Target, a phage gp6-like head-tail connector protein from Hyphomicrobiales: MNVRVITPPAPLITLERAKLHLVVDYDDEDALIAGLISAATQWVDGPAGWLGRCLGKQTLELSLACWWWGSMKLPYPPVIDLVSVKYIDADGAEQTTDPATSHELHDGRLWLGPAFGRPKLAENPGAVRVQYEAGYANTEQVPAPITTAILLMVGHLYRNREATGSSAVEAVPFGVEALLSPFRVYV

Starting design, a 65-residue minibinder: HLSKRERELAEDLIIFFEAFKENPAELSAKEWLKVLKEMYEEAKDYPSLQALFEAIEKAIIEEGQ

Predicted starting complex, target first:
Amino acid sequence: MNVRVITPPAPLITLERAKLHLVVDYDDEDALIAGLISAATQWVDGPAGWLGRCLGKQTLELSLACWWWGSMKLPYPPVIDLVSVKYIDADGAEQTTDPATSHELHDGRLWLGPAFGRPKLAENPGAVRVQYEAGYANTEQVPAPITTAILLMVGHLYRNREATGSSAVEAVPFGVEALLSPFRVYV
Amino acid sequence: HLSKRERELAEDLIIFFEAFKENPAELSAKEWLKVLKEMYEEAKDYPSLQALFEAIEKAIIEEGQ
């Protein structure tokens, strides 16, 4: 199962919110702090993230070598909406399925319709391509323990920015994994 | 007065407590206490933080009853 990010999410934590936590009231370090927000967020959010789920609204593409039977669970929940199902036919041409007749999304599961004939595919590991939106529709829907964990990580990175990586820079600050673990999805 | 490290730990405990107060039901009391105890492992070296820790712990226990 091969998933990549097509459209990355907007940031989950505003610069202003992070600066409030850091007790920083000047702008000289805005670029640094923004970079730390990005690093901490990427550590947890999306297909490469620790949680195994999407938080910020983003578009993913699932690539498959063949059609499936029954329902298929789309990875990295929560699933917001289906964007498209495309495939490479036996002649090597890209085709787009008609959503009205080909498939249906229910509770993060994608069904192929009973009348969908499953066209013959190119011999290609990415012959079928499912694009969908995943994450929360807005940042206020992200559970507070998760956003708190991101803020704790930003704080840790900021406070240790002058250390050359030698002064007890832990990979994860105290309590962060405990905040996140109840939400973790194993893929 | 508080050292830099003591202030940093206090600030972390405060935002943790704010997350708890915002939605106590988001985690179980056991889960909230696990986070608090992990944060306390470093903070236990600072007597100045003990009252804050105990207040948060008590609030979590009372909510879970």

The site was mostly helical. The binder's first helix lay along target His21, Thr148, Leu152 and Arg159, while its following loop and second helix covered target Pro145 and a largely nonpolar stretch from Phe174 to Phe183. Every structure and every change in binding here came from prediction, not measurement.

## Step 1

E38S shortened the binder's Glu38, which grazed target Phe174, Gly175 and Ala178 from the second helix. The predicted interaction suffered. Ser38 hydrogen-bonded to the backbone of target Gly175, but binder Ile15 lost its packing on target Thr148, which may have outweighed that bond. The starting design remained the current lead.

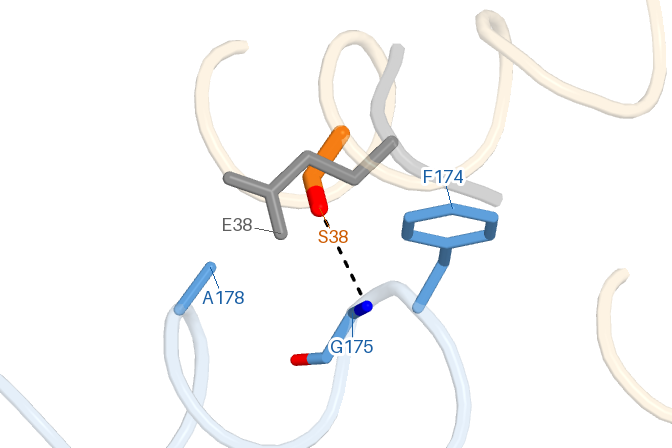
E38S beside target Phe174, Gly175 and Ala178, with the old side chain gray, the new one orange and target residues blue. Here and below, any dashes link polar atoms that lie close in one sampled model; the description keeps to bonds found in a majority of the models.

## Step 2

F16Y and E26F altered the binder's Phe16, a first-helix residue against target Leu179, and Glu26, a loop residue against target Pro143 and Pro145. The variant showed a large loss in predicted affinity. It could not be placed reliably, so neither substitution could be singled out.

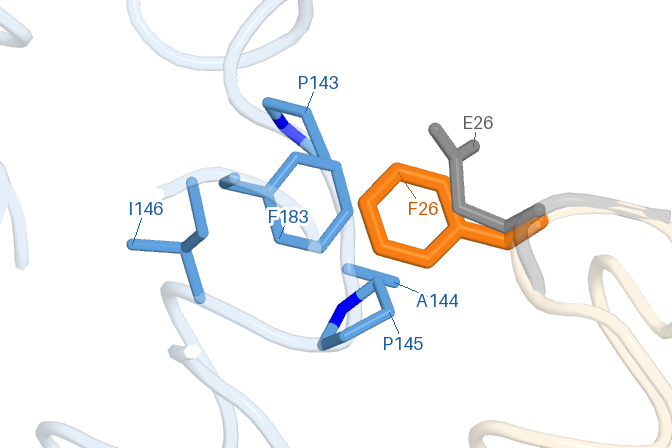
E26F overlaid on the lead's pose, near target Pro143, Pro145 and Phe183.

## Step 3

D12G and A19M changed the first helix. Binder Asp12 had packed on target Leu152 and formed a salt bridge with target Arg159; binder Ala19 had touched target Ala144 and Thr148. The computed effect on binding was negative. The binder shifted, with Gly12 only brushing target Phe174 and Met19 meeting target Ala144 and Pro145. Losing the charge pair, adding bulk, or both may have displaced it.

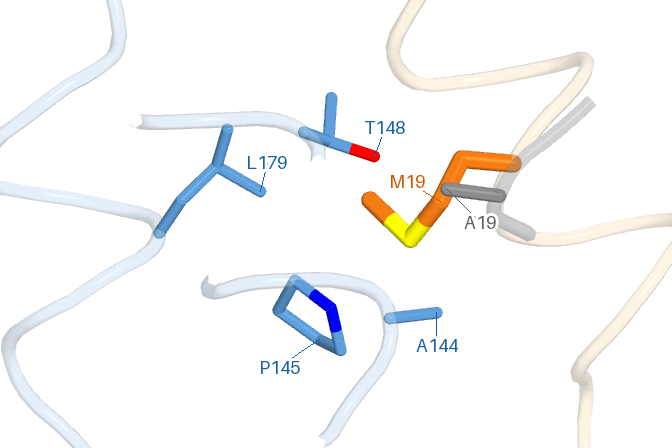
A19M near target Ala144, Pro145 and Thr148.

## Step 4

E11D, A19M, E26V and V35I came together. Binder Glu11 had paired with target Arg159, Ala19 and Glu26 had sat by target Ala144 and Pro145 respectively, and Val35 had packed on target Gly175, Ala178 and Leu179. Predicted binding went down sharply. No dependable pose emerged to separate the four effects.

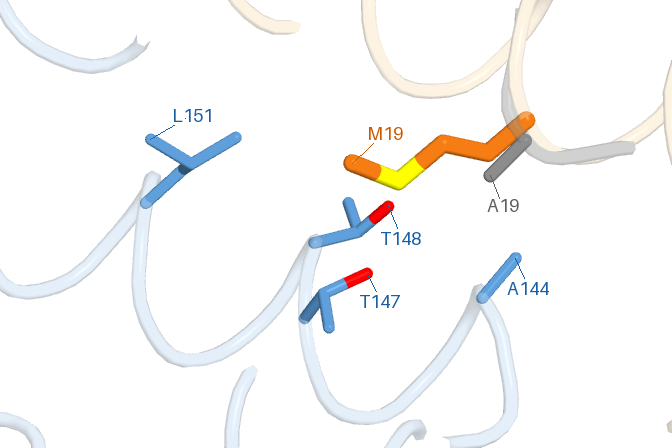
A19M overlaid on the lead's pose, near target Ala144, Thr148 and Leu151.

## Step 5

A19V alone added two methyl groups where binder Ala19 met target Ala144 and Thr148. The substitution greatly reduced predicted affinity and left the pose uncertain. Together with both methionine variants, this suggested that position 19 had little room beyond alanine.

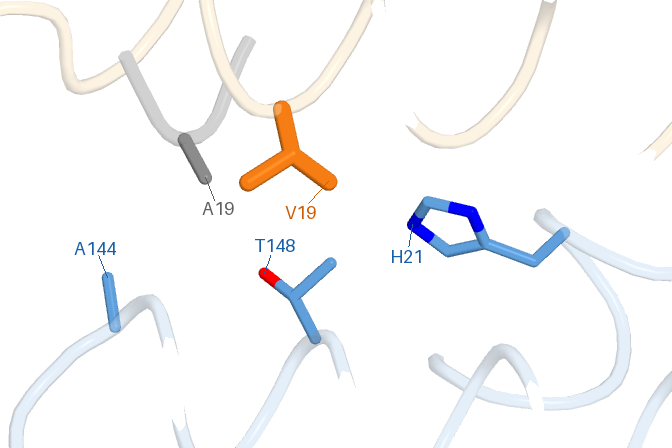
A19V near target His21, Ala144 and Thr148.

## Step 6

E8Q, E11N, I15L and M39I were combined. Binder Glu8 and Glu11 had engaged target Arg159, Ile15 had packed on target His21, Thr148 and Leu152, and Met39 had skimmed target Phe174 and Gly175. The predicted interaction benefited, and this became the current lead.

Gln8 and Asn11 hydrogen-bonded to the backbones of target Leu22 and His21, respectively. Leu15 reached target Leu151, Ile39 covered target Leu152, and binder Lys4 gained hydrogen bonds to target Tyr26 and Tyr158. Unlike carboxylates, amides can donate hydrogen bonds to backbone carbonyls, which may have helped, though no substitution was tested alone.

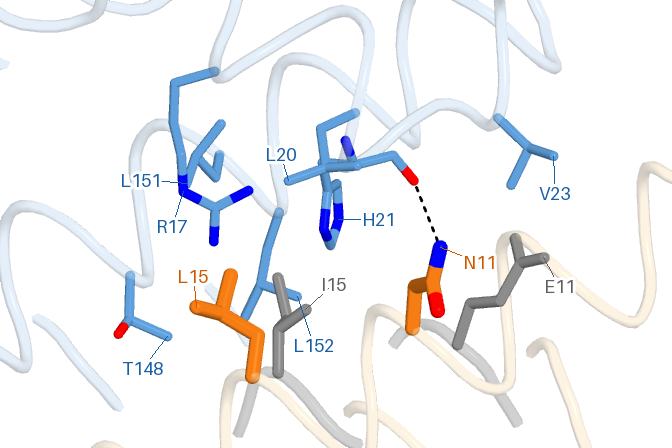
I15L and E11N near target His21, Thr148, Leu151 and Leu152.

## Step 7

R5Y and D12W put aromatics in the first helix. Binder Arg5 had lain against the like-charged target Arg159, while Asp12 paired with that arginine and now also hydrogen-bonded to target His21. The variant showed a steep loss in computed affinity, without a trustworthy pose. Losing both polar links of Asp12 plausibly contributed.

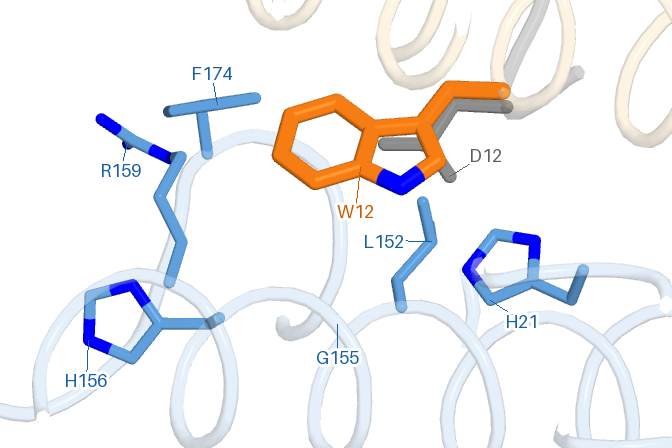
D12W near target His21, Leu152 and Arg159.

## Step 8

Q8N and L27Y changed binder Gln8, which touched target Leu22, Tyr158 and Arg159, and the loop's Leu27, which rested on target Pro182. The predicted effect on binding was negative. Asn8 kept the backbone bond and added one to target Arg159 but no longer reached Tyr158; Tyr27 bonded to the backbone of target Leu179. Extra hydrogen bonds were not enough, perhaps because burying polar groups costs them their water.

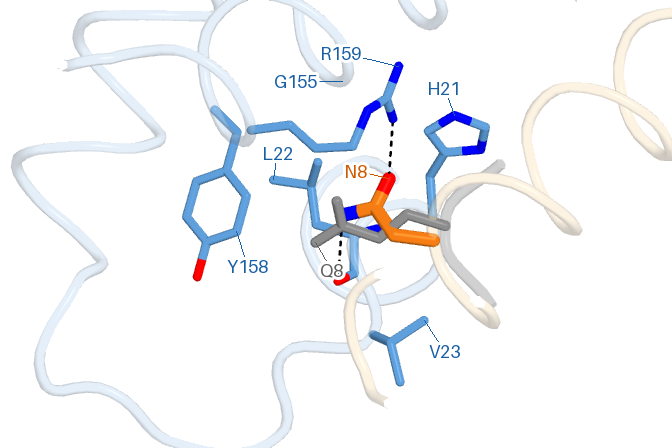
Q8N near target Leu22, Tyr158 and Arg159.

## Step 9

D12A and E42D altered the binder's two salt-bridge partners for target Arg159, one on each helix. Modelled binding dropped steeply, and no credible pose was found. Removing one carboxylate and shortening the other's reach probably left that arginine poorly matched.

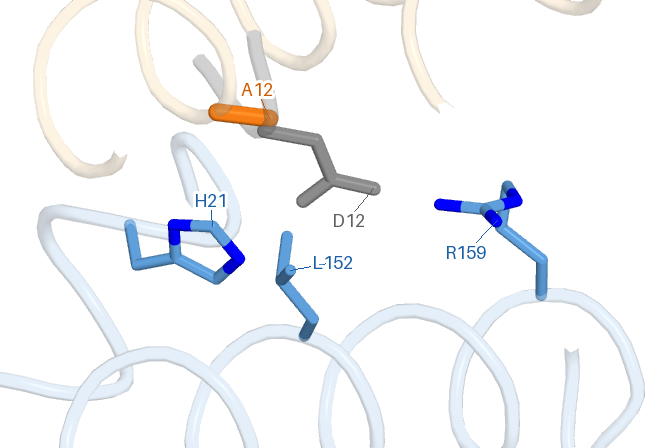
D12A near target His21, Leu152 and Arg159.

## Step 10

L27E placed a charge where binder Leu27 had packed on target Pro182. The substitution greatly reduced predicted affinity. Glu27 made no lasting contact, and binder Glu26 and Val35 lost their packing on target Phe183 and Leu179, respectively. A carboxylate probably preferred water to this nonpolar patch.

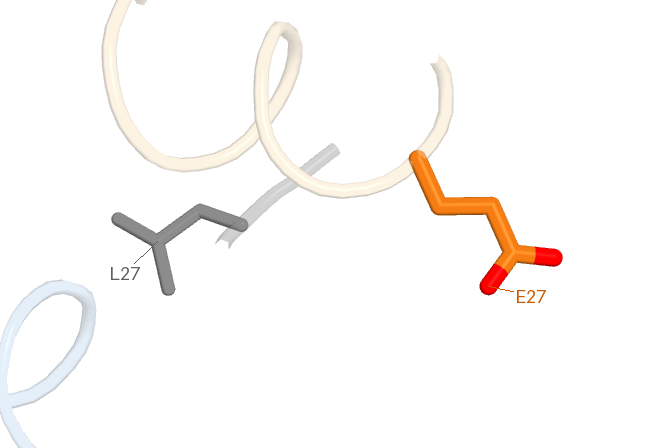
L27E with the old binder overlaid on the new pose and no target residue near enough to draw.

## Step 11

R5K, E38M, I39F and E41K came together. Binder Arg5 had touched target Arg159, Glu38 target Phe174 and Gly175, and Ile39 target Leu152; Glu41 had no regular partner. The predicted interaction suffered badly. Neither lysine engaged, Met38 kept only target Phe174, and Phe39 lay on target Val176 instead. Uncovering Leu152 was one possible cause.

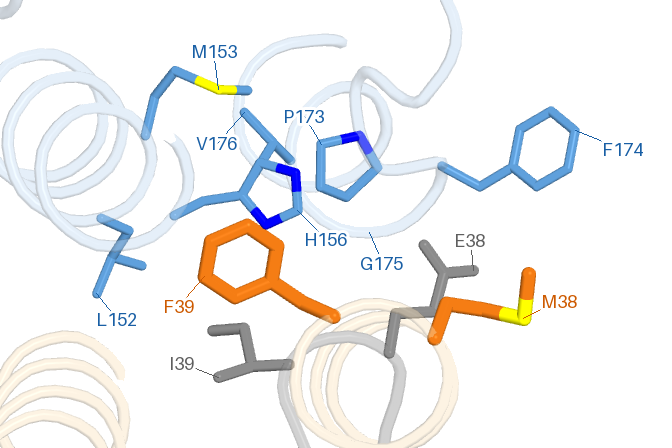
E38M and I39F near target Leu152, Phe174, Gly175 and Val176.

## Step 12

V35I and E42P changed the second helix, where binder Val35 packed on target Ala178 and Leu179 and Glu42 paired with target Arg159. The variant showed a loss in predicted affinity. Ile35 added target Gly175, but Pro42 made no sustained contact. The missing salt bridge and proline's tendency to disrupt helices were plausible causes.

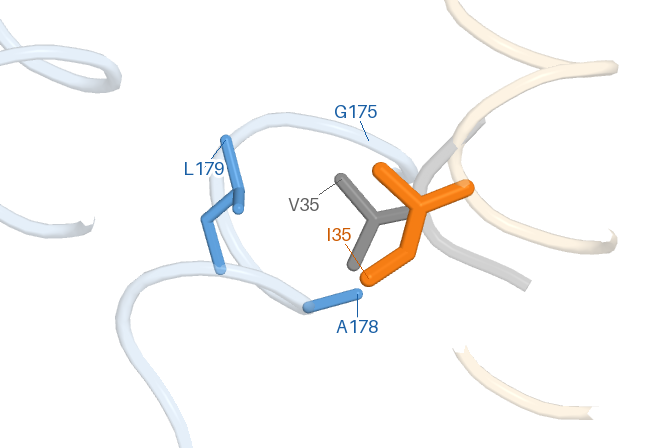
V35I near target Gly175, Ala178 and Leu179.

## Step 13

E38S was applied to the current lead, whose Glu38 packed on target Phe174 and Gly175. The computed effect on binding was positive, and the variant took the lead. Ser38 bonded to the backbone of target Gly175 as in step 1, but now binder Glu42 also gained a hydrogen bond to target His156. The substitution's value apparently depended on the surrounding changes from step 6.

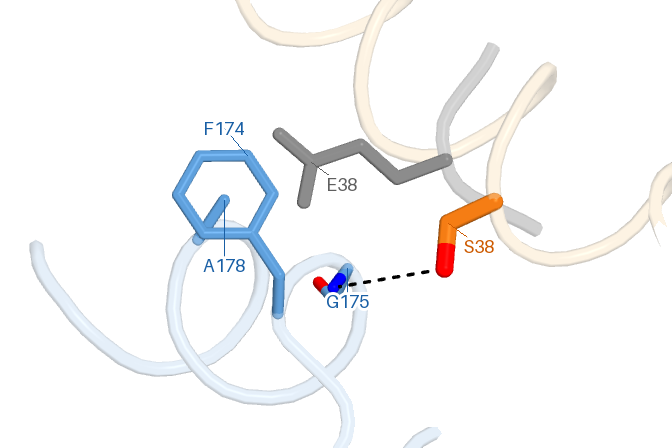
E38S near target Phe174, Gly175 and Ala178.

## Step 14

E26L and E31N replaced binder Glu26, by now against target Pro182 and Phe183, and Glu31, which had no persistent contact. Predicted binding went up, giving a new current lead. Leu26 kept both partners and added target Pro145, while Asn31 stayed unengaged. Leucine likely suited these nonpolar rings, though it was not tested alone, and phenylalanine and valine here had belonged to variants that fared poorly.

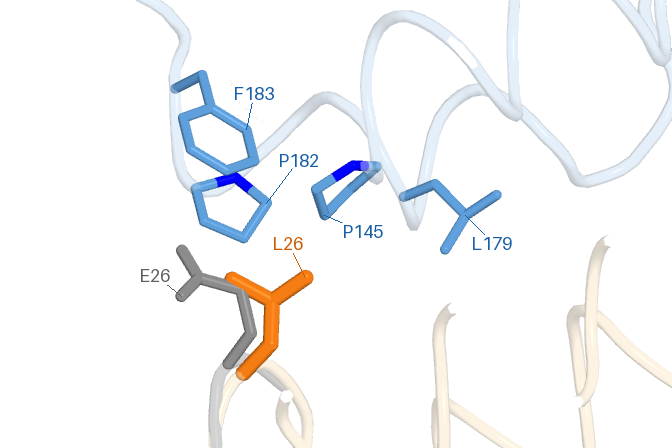
E26L near target Pro145, Pro182 and Phe183.

## Step 15

K4M, L9E, L15Y and F16A reworked the first helix. Binder Lys4 had bonded to target Tyr26 and Tyr158, Leu9 had touched target Arg159, Leu15 had nestled among target His21, Thr148 and Leu151, and Phe16 had grazed that threonine. The substitutions greatly reduced predicted affinity and left no convincing pose. Lost hydrogen bonds or crowding at position 15 could have contributed.

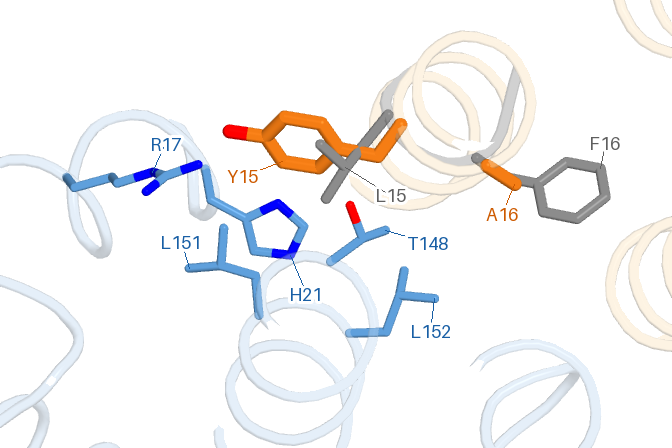
L15Y and F16A near target His21, Thr148 and Leu151.

## Step 16

L9F and L13F enlarged binder Leu9, which lay on target Arg159, and Leu13, which had no stable target contact. The modelled interaction suffered severely. With no reliable pose, the contacts offered no explanation.

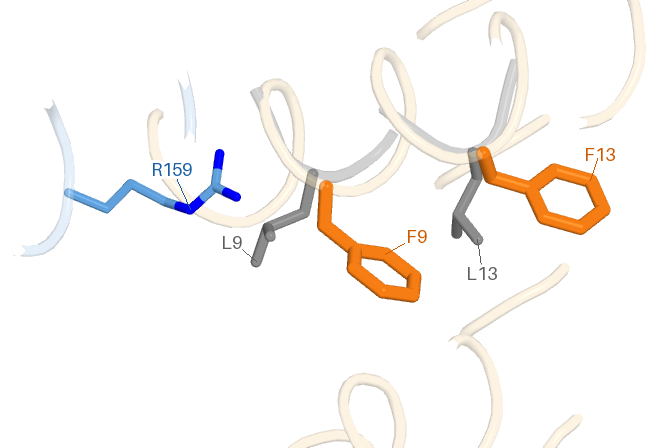
L9F and L13F with target Arg159.

## Step 17

K4R and V35A changed binder Lys4, bonded to target Tyr26 and Tyr158, and Val35, packed on target Ala178 and Leu179. The variant showed a loss in computed affinity. Arg4 kept the Tyr26 bond and touched target Val23 but lost Tyr158, while Ala35 only skimmed the surface. Either loss might have mattered.

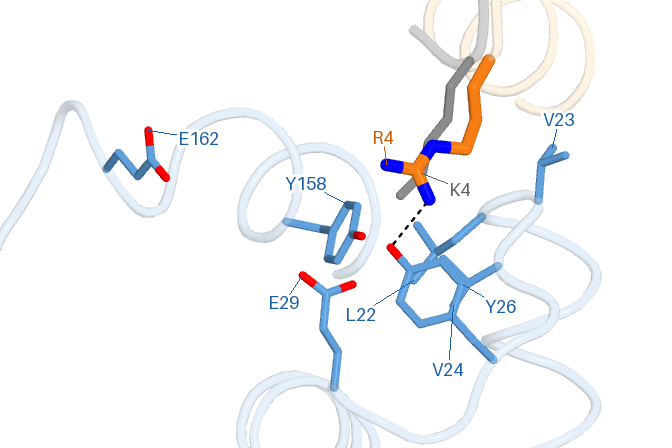
K4R near target Val23, Tyr26 and Tyr158.

## Step 18

K4R was paired with L9F, changing the binder's contacts with the two target tyrosines and with target Arg159. The predicted effect on binding was strongly negative. Arg4 bonded to both tyrosines but approached the like-charged target Arg161. Phe9 lost touch with the target, and binder Leu26 left target Pro145 and Pro182. Both variants carrying Phe9 fared very poorly, suggesting that the ring fitted badly.

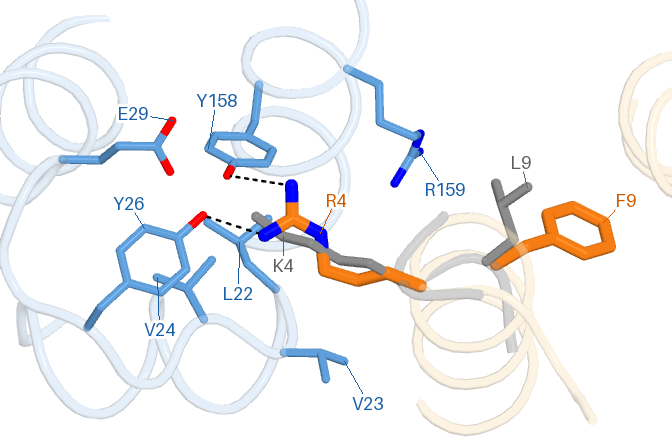
K4R and L9F near target Tyr26, Tyr158 and Arg159.

## What the target wanted

The best design came from step 14 and carried E8Q, E11N, I15L, E26L, E31N, E38S and M39I. It was predicted to bind far better than the start, with a confidently modelled interface.

Final design: HLSKRERQLANDLILFFEAFKENPALLSAKNWLKVLKSIYEEAKDYPSLQALFEAIEKAIIEEGQ

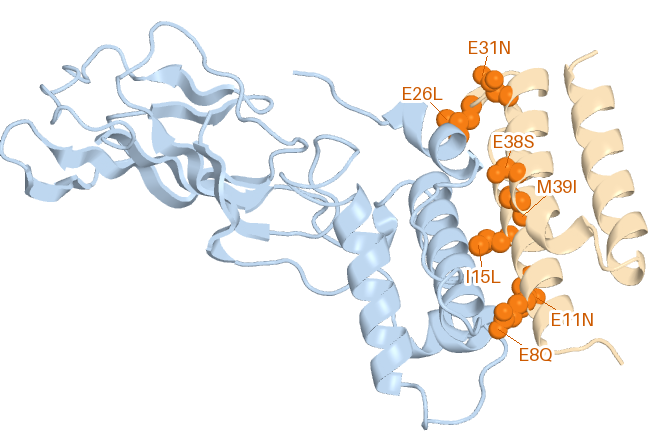
The final complex, with the target pale blue, the binder pale orange and side chains that differ from the start as orange spheres.

At the polar end of the site, the predictions favored acidic binder residues at 12 and 42 flanking target Arg159, amides at 8 and 11 for the backbones of target Leu22 and His21, and Lys4 for target Tyr26 and Tyr158. Serine at 38 suited the backbone of target Gly175, but only in the remodelled interface.

Elsewhere they favored moderately sized aliphatic side chains on the binder: Leu15 by target Thr148 and Leu151, Ile39 on target Leu152, Val35 on target Ala178 and Leu179, and Leu26 and Leu27 around target Pro182.

The clearest things to avoid, each tested alone, were enlarging binder Ala19 to valine and putting glutamate at 27. The predictions also disfavored replacing Asp12 or Glu42 and introducing aromatic rings, though that evidence came only from combined substitutions.